The target was a bacterial NYN domain-containing protein.

Target sequence: MANLLYVDNSNVWIEGMHVAAFASGMVPDVWTAVKGNVCDHSWKLDFGKLFQFAGGEKAEVRKAALFGSRPPKNDSLWVAAQKNGFEVTTYDRNVANAEKKIDTDIVATMIEDSYEILQPGDEVTLVSGDSDYVPAIEKLKKRGIAVHVVFWKHAARELKEAASTFTELDPYLDHLKR

Starting minibinder sequence: SREIWMRILPLMSELRQLFRRKRKLQRQQVAAVAAFGPGAARSPDSRRRDAEAEVIEEQMRETLARLEEVAAEPDQ

In silico complex, binder last:
């Protein structure tokens, strides 16, 4: 049984910093952090723990892809992701519509991989909270492929409803910290 | 802590295994109806699969509750 893991790094990391801002008392709720872009920058995502939590053992994950916006502070971040088992694709965040391009590329990659790698009964795990993925999820499910979504509780409702399973990250905030 | 993390990961693995077992039962039910028509849903085999799926769903809820309990433990 194959399982493919896809991570929208900017989405999960930034929203994690919003959850951390709420957890540390900087804001009264997560939505305030989101609206005001209030981030606890001391919370840094551990790529290895995310891989293990969302995908499981490395031997059980056929492919793990992480999509990140440039520039991070330095390229060593992407090297760390690669060392933890991710195939990394990066995007220049200064280019207009960079977030839209990331979503589009993840969707295209998931659909292409589903035809080249997956069979009915196989699984996809998506780490993103954006409802833009809903049409892709529906297509995969119609082909007999389960789609597990792993994200923060404030993920889009439509995404949570479309997923085969939805797993909240919030209880594990401190455990996922680097 | 590392100790708590080492307890979380096996529970996540258990949830994945339970989901796979439930999905196998669902696929068998769809196959039975496709082969033998809607009446197959009332067969003894289909009723057994439904009962097994209900047990699995309860096990998944229990495993999730244990996960949340472990995640909430103090780090000492």
């Amino acid at each position: 049984m194959a399982n493919l893991l896809y991570v929208d790094n900017s989405n999960v990391w930034i929203e994690g910093m919003h959850v951390a801002a709420f957890a540390s008392g900087m804001v009264p709720d997560v939505w305030t952090a989101v609206k005001g872009n209030v981030c606890d920058h001391s919370w840094k995502l551990d790529f290895g723990k995310l891989f293990q939590f969302a995908g499981g053992e490395k031997a059980e994950v056929r492919k793990a892809a992480l999509f990140g916006s440039r520039p991070p502070k330095n390229d060593s971040l992407w090297v760390a992701a690669q060392k933890n088992g991710f195939e990394v694709t990066t995007y220049d965040r200064n280019v207009a519509n960079a977030e839209k391009k990331i979503d589009t590329d993840i969707v295209a990659t998931m659909i292409e991989d589903s035809y080249e790698i997956l069979q009915p009964g196989d699984e996809v795990t998506l780490v993103s909270g954006d409802s833009d993925y809903v049409p892709a999820i529906e297509k995969l499910k119609k082909r007999g492929i389960a789609v597990h979504v792993v994200f923060w509780k404030h993920a889009a409702r439509e995404l949570k409803e479309a997923a085969s399973t939805f797993t909240e990250l919030d209880p594990y905030l401190d455990h996922l910290k680097r | 802590s590392r100790e708590i993390w080492m307890r979380i990961l096996p529970l996540m693995s258990e949830l994945r295994q339970l989901f796979r077992r439930k999905r196998k039962l669902q696929r068998q039910q769809v196959a039975a109806v496709a082969a033998f028509g809607p009446g197959a849903a009332r067969s003894p085999d289909s009723r057994r699969r439904d009962a097994e799926a209900e047990v699995i769903e309860e096990q998944m809820r229990e495993t999730l509750a244990r996960l949340e309990e472990v995640a909430a433990e103090p780090d000492q």

Nothing here rests on binding measurements; all structures and outcomes are computed predictions.

## Mutant 1: L67A

The predicted outcome of L67A for engagement of the target was a loss. Neither the starting design nor this helix 3 mutant could be placed reliably on the target, so contacts could not explain the difference. The starting design remained the parent, the best design so far.

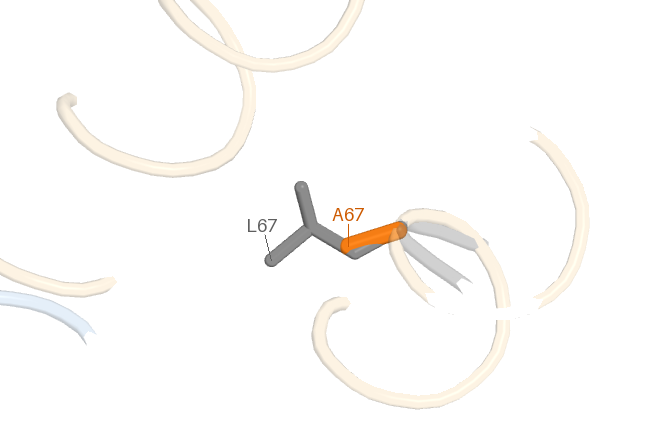
L67A, with the old binder laid onto the new pose, the old side chain gray and the new orange; target residues, blue elsewhere, are too distant to draw. The close-ups each come from a single predicted structure, whose polar contacts are dashed; only those that persist from model to model count as bonds in the text.

## Mutant 2: R47K

R47K in the binder greatly strengthened predicted binding. The model now settled on a credible complex, although K47, on helix 3, made no lasting contact with the target. Both side chains are positively charged, and the benefit was presumably indirect. This mutant became the parent.

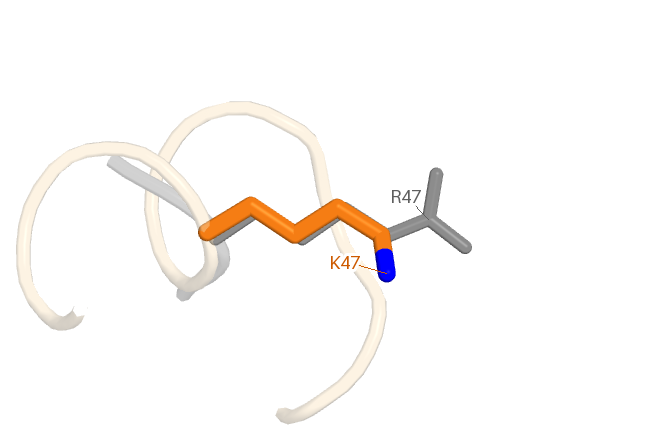
R47K, with no target residue near enough to draw.

## Mutant 3: R23D

For the binder carrying R23D, modelled association was strongly disfavored relative to the parent. On helix 1, R23 had rested against target G121 and A146 and hydrogen-bonded to the backbone of G144. With aspartate, no reliable binding mode remained. A short, acidic side chain lacks arginine's reach and hydrogen-bond donors, on which this particular parent may have depended. The parent was kept.

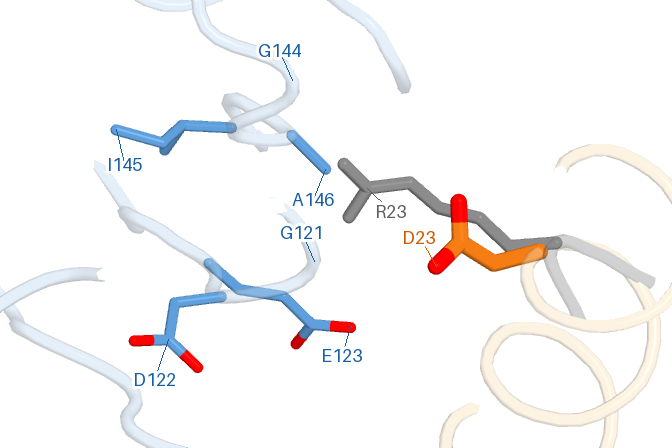
R23D laid onto the parent's pose, with target G121, D122, E123, G144, I145 and A146.

## Mutant 4: S1T/R16H

The computed outcome of S1T/R16H was a large loss. Binder S1, in a loop, had only grazed target H175, while R16 on helix 1 had hydrogen-bonded to the backbone of target F53. The mutant's placement became uncertain. Histidine may be too short to make that bond, but neither mutation was tested alone, and neither was carried forward.

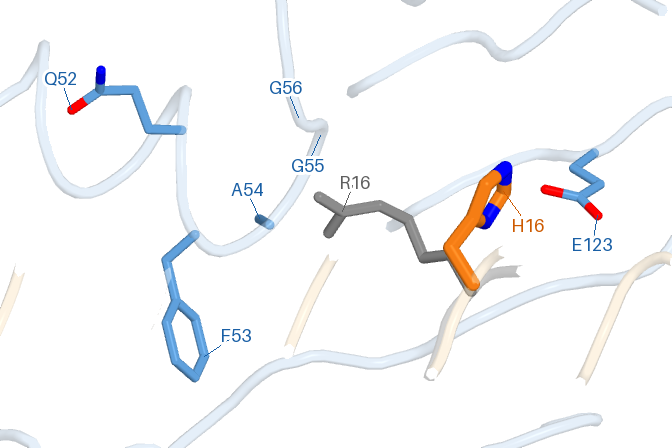
R16H laid onto the parent's pose, with target Q52, F53, A54, G55, G56 and E123.

## Mutant 5: R23E

R23E in the binder sharply weakened predicted binding. The arginine's contacts with target G121, G144 and A146 again gave way to an ill-defined complex. Glutamate reaches farther than aspartate but is also negative, which suggested that extra length could not replace arginine's chemistry in this parent. The mutation was dropped.

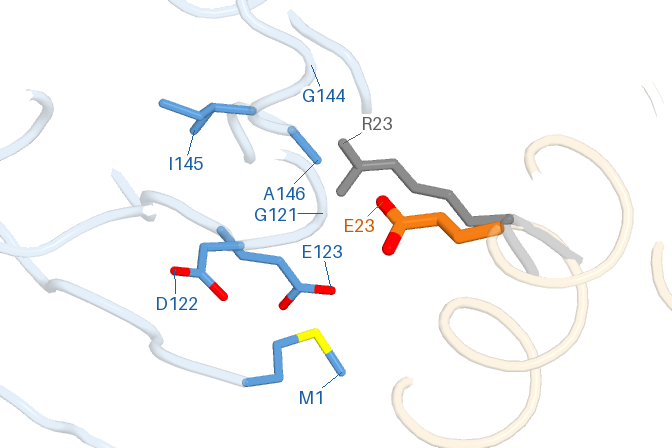
R23E laid onto the parent's pose, with target residues including G121, D122, E123, G144 and A146.

## Mutant 6: L15R

With L15R, predicted association was strongly favored over the parent. L15 on helix 1 had made no persistent target contact, whereas R15 hydrogen-bonded to T167 on a target strand. The longer side chain and its polar tip probably supplied an extra anchor. The gain came even though binder E68 now lay near the like-charged target E168. R47K/L15R became the parent.

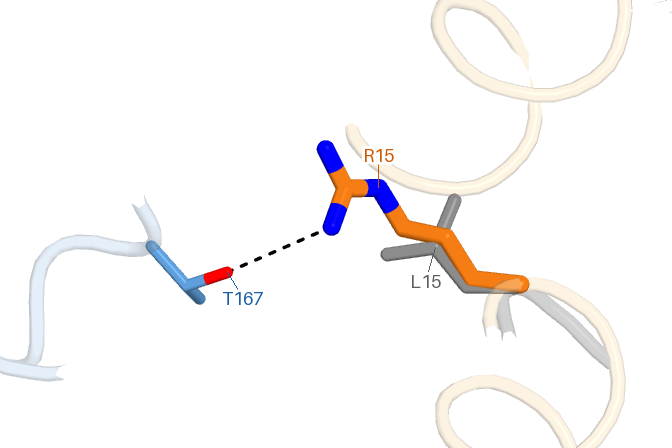
L15R with target T167.

## Mutant 7: R23D/L67A

The predicted outcome of R23D/L67A was an improvement. Binder position 23 gave up its hydrogen bond to the target G144 backbone and its packing against A146, leaving D23 just brushing G121. Binder position 67 grazed target Y172 both before and after.

These contacts did not explain the gain, and neither mutation could be credited alone. Each had been harmful in an earlier parent; perhaps the anchor at R15 made R23 dispensable. A mutation's effect can depend on the sequence around it. Both were carried forward, making R47K/L15R/R23D/L67A the parent.

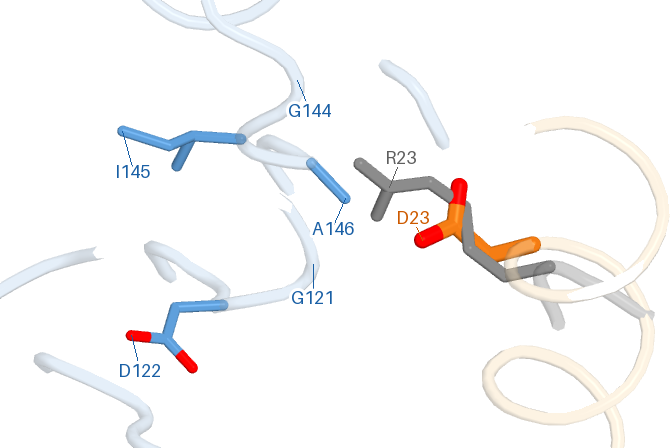
R23D with target G121, D122, G144, I145 and A146.

## Mutant 8: W5F/M12D

W5F/M12D in the binder greatly weakened modelled binding. On helix 1, W5 had nestled against target K49, F53, H175 and L176 and hydrogen-bonded to Q52, while M12 had also leaned on F53. No dependable complex was found for the mutant.

Phenylalanine is smaller than tryptophan and lacks its ring NH donor, and aspartate would put a charge against a hydrophobic surface. Either change, or both, could have caused the loss. The parent was kept.

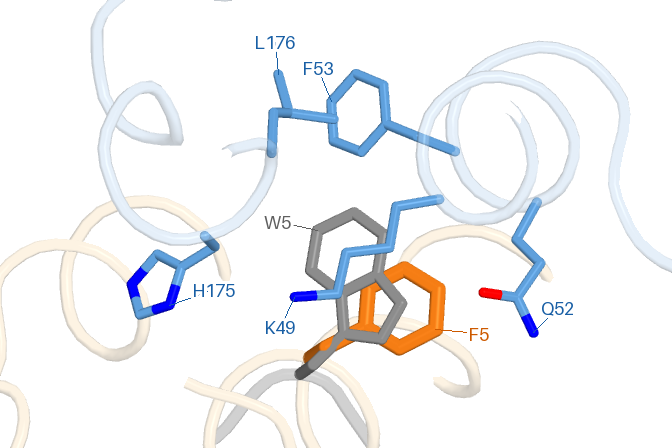
W5F laid onto the parent's pose, with target K49, Q52, F53, H175 and L176.

## Mutant 9: A67G

For the binder carrying A67G, predicted association was on par with the parent. Glycine on helix 3, like alanine, only skimmed target Y172. Binder E68 gained a backbone hydrogen bond with Y172, but no clear advantage followed, and A67 stayed.

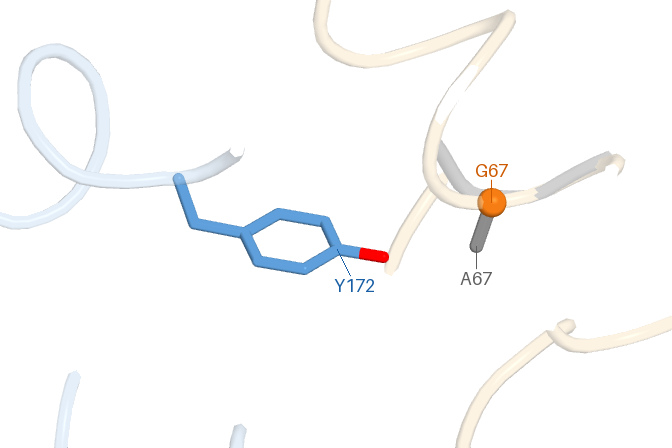
A67G with target Y172.

## Mutant 10: E68Y

E68Y produced essentially no change in computed engagement. On helix 3, E68 had lain against target P171 and close to the negative charge of target E168. Tyrosine preserved the packing and removed the pairing of like charges, which suggested that the repulsion had cost little. The parent retained E68.

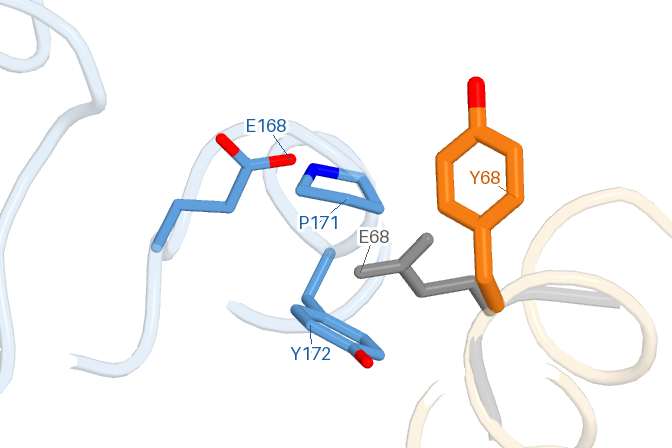
E68Y with target E168, P171 and Y172.

## Mutant 11: I4L

I4L in the binder left predicted binding about as it was. Both isomers packed against target H175 from helix 1, so this contact seemed insensitive to where the hydrophobic side chain branched. I4 was kept.

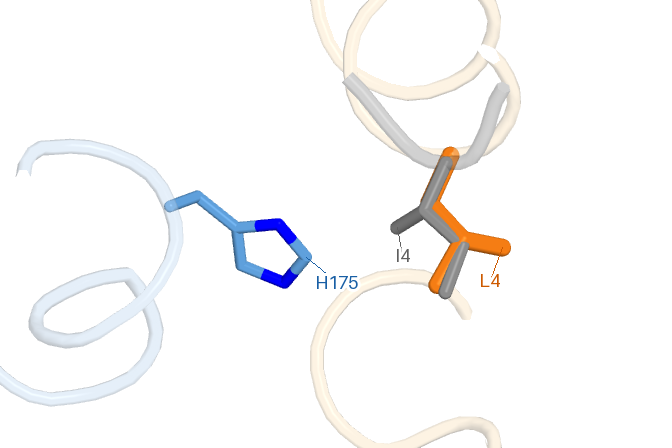
I4L with target H175.

## Mutant 12: S13T

With S13T, modelled association was comparable to that of the parent. Neither serine nor threonine at this helix 1 position touched the target consistently, so the added methyl group probably had nothing to engage. The mutation was not adopted.

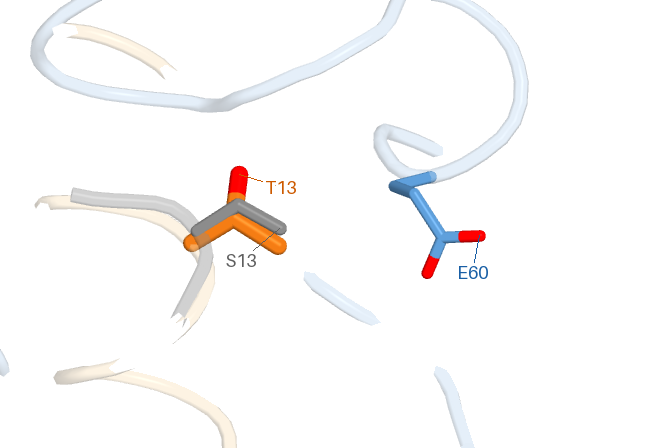
S13T with target E60.

## Mutant 13: R20V

The predicted outcome of R20V was a severe loss of engagement. R20 on helix 1 had packed against target M1 and E123 and formed a salt bridge with E123. With valine, the binder had no well-defined place on the target. Losing the charge pair was a likely cause, although valine's shorter reach and weaker preference for helices may have contributed. R20 stayed.

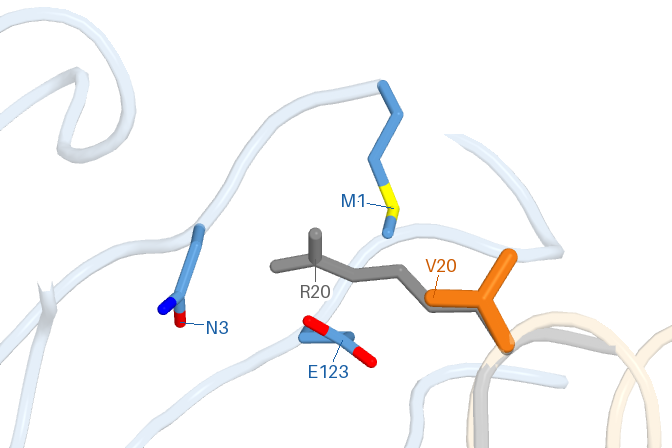
R20V laid onto the parent's pose, with target M1, N3 and E123.

## Mutant 14: R16P

R16P in the binder markedly weakened predicted binding. The arginine had hydrogen-bonded to the backbone of target F53, and the mutant could not be positioned with confidence. Proline cannot donate that bond and may also distort helix 1. The result agreed with S1T/R16H in pointing to a role for R16, which was retained.

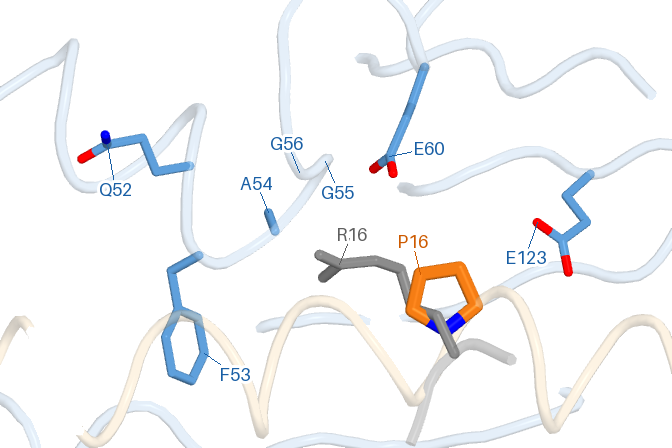
R16P laid onto the parent's pose, with target residues including Q52, F53, A54, G55 and G56.

## Mutant 15: S13A/T63V

For the binder carrying S13A/T63V, computed association was roughly level with the parent. Position 13 on helix 1 and position 63 on helix 3 lacked stable target contacts before and after, so their hydroxyl groups appeared unnecessary for the interface. Neither mutation was carried forward.

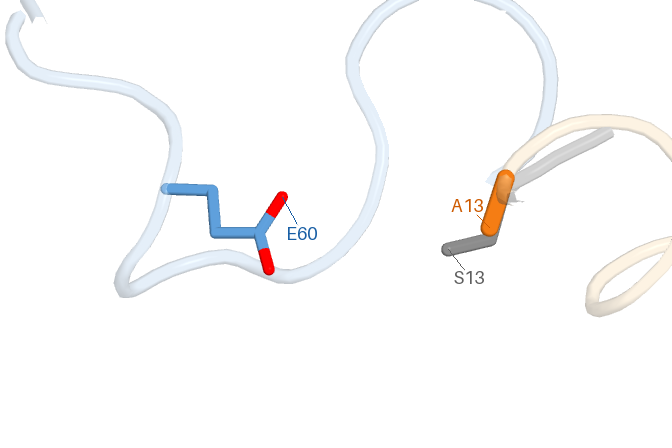
S13A with target E60.

## What the predictions favored

The best design was R47K/L15R/R23D/L67A, from mutant 7. It ranked far above the starting design and had a confidently predicted interface.

Final sequence: SREIWMRILPLMSERRQLFRRKDKLQRQQVAAVAAFGPGAARSPDSKRRDAEAEVIEEQMRETLARAEEVAAEPDQ

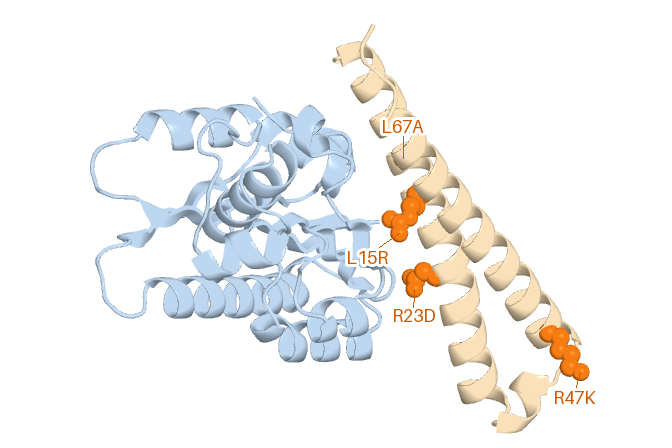
The final complex, with the target pale blue, the binder pale orange and the side chains that differ from the start as orange spheres.

The predictions favored an interface carried mainly by binder helix 1. Near its beginning, hydrophobic I4, W5, I8, L9 and M12 covered the target surface around Q52, F53 and H175, with W5 offering both a broad ring and a hydrogen bond. Farther along, aromatic F19 lay against target A146, H148, S164 and T165, and R27 against G121. From helix 3, E68 met target P171, and A71 met Y172 and H175. The roles of I8, L9, F19, R27 and A71 rested on the model alone, since none was mutated.

Arginine was favored at three binder positions: 15 for a hydrogen bond to target T167, 16 for one to the F53 backbone, and 20 for a salt bridge with E123. Lysine was preferred to arginine at binder position 47, for no evident contact reason, and positions 4, 13, 63 and 68 tolerated the substitutions tried.

The predictions argued against proline at 16, valine at 20, and the pairs S1T/R16H and W5F/M12D. They also disfavored an acidic residue at 23, except when aspartate was accompanied by R15 and A67.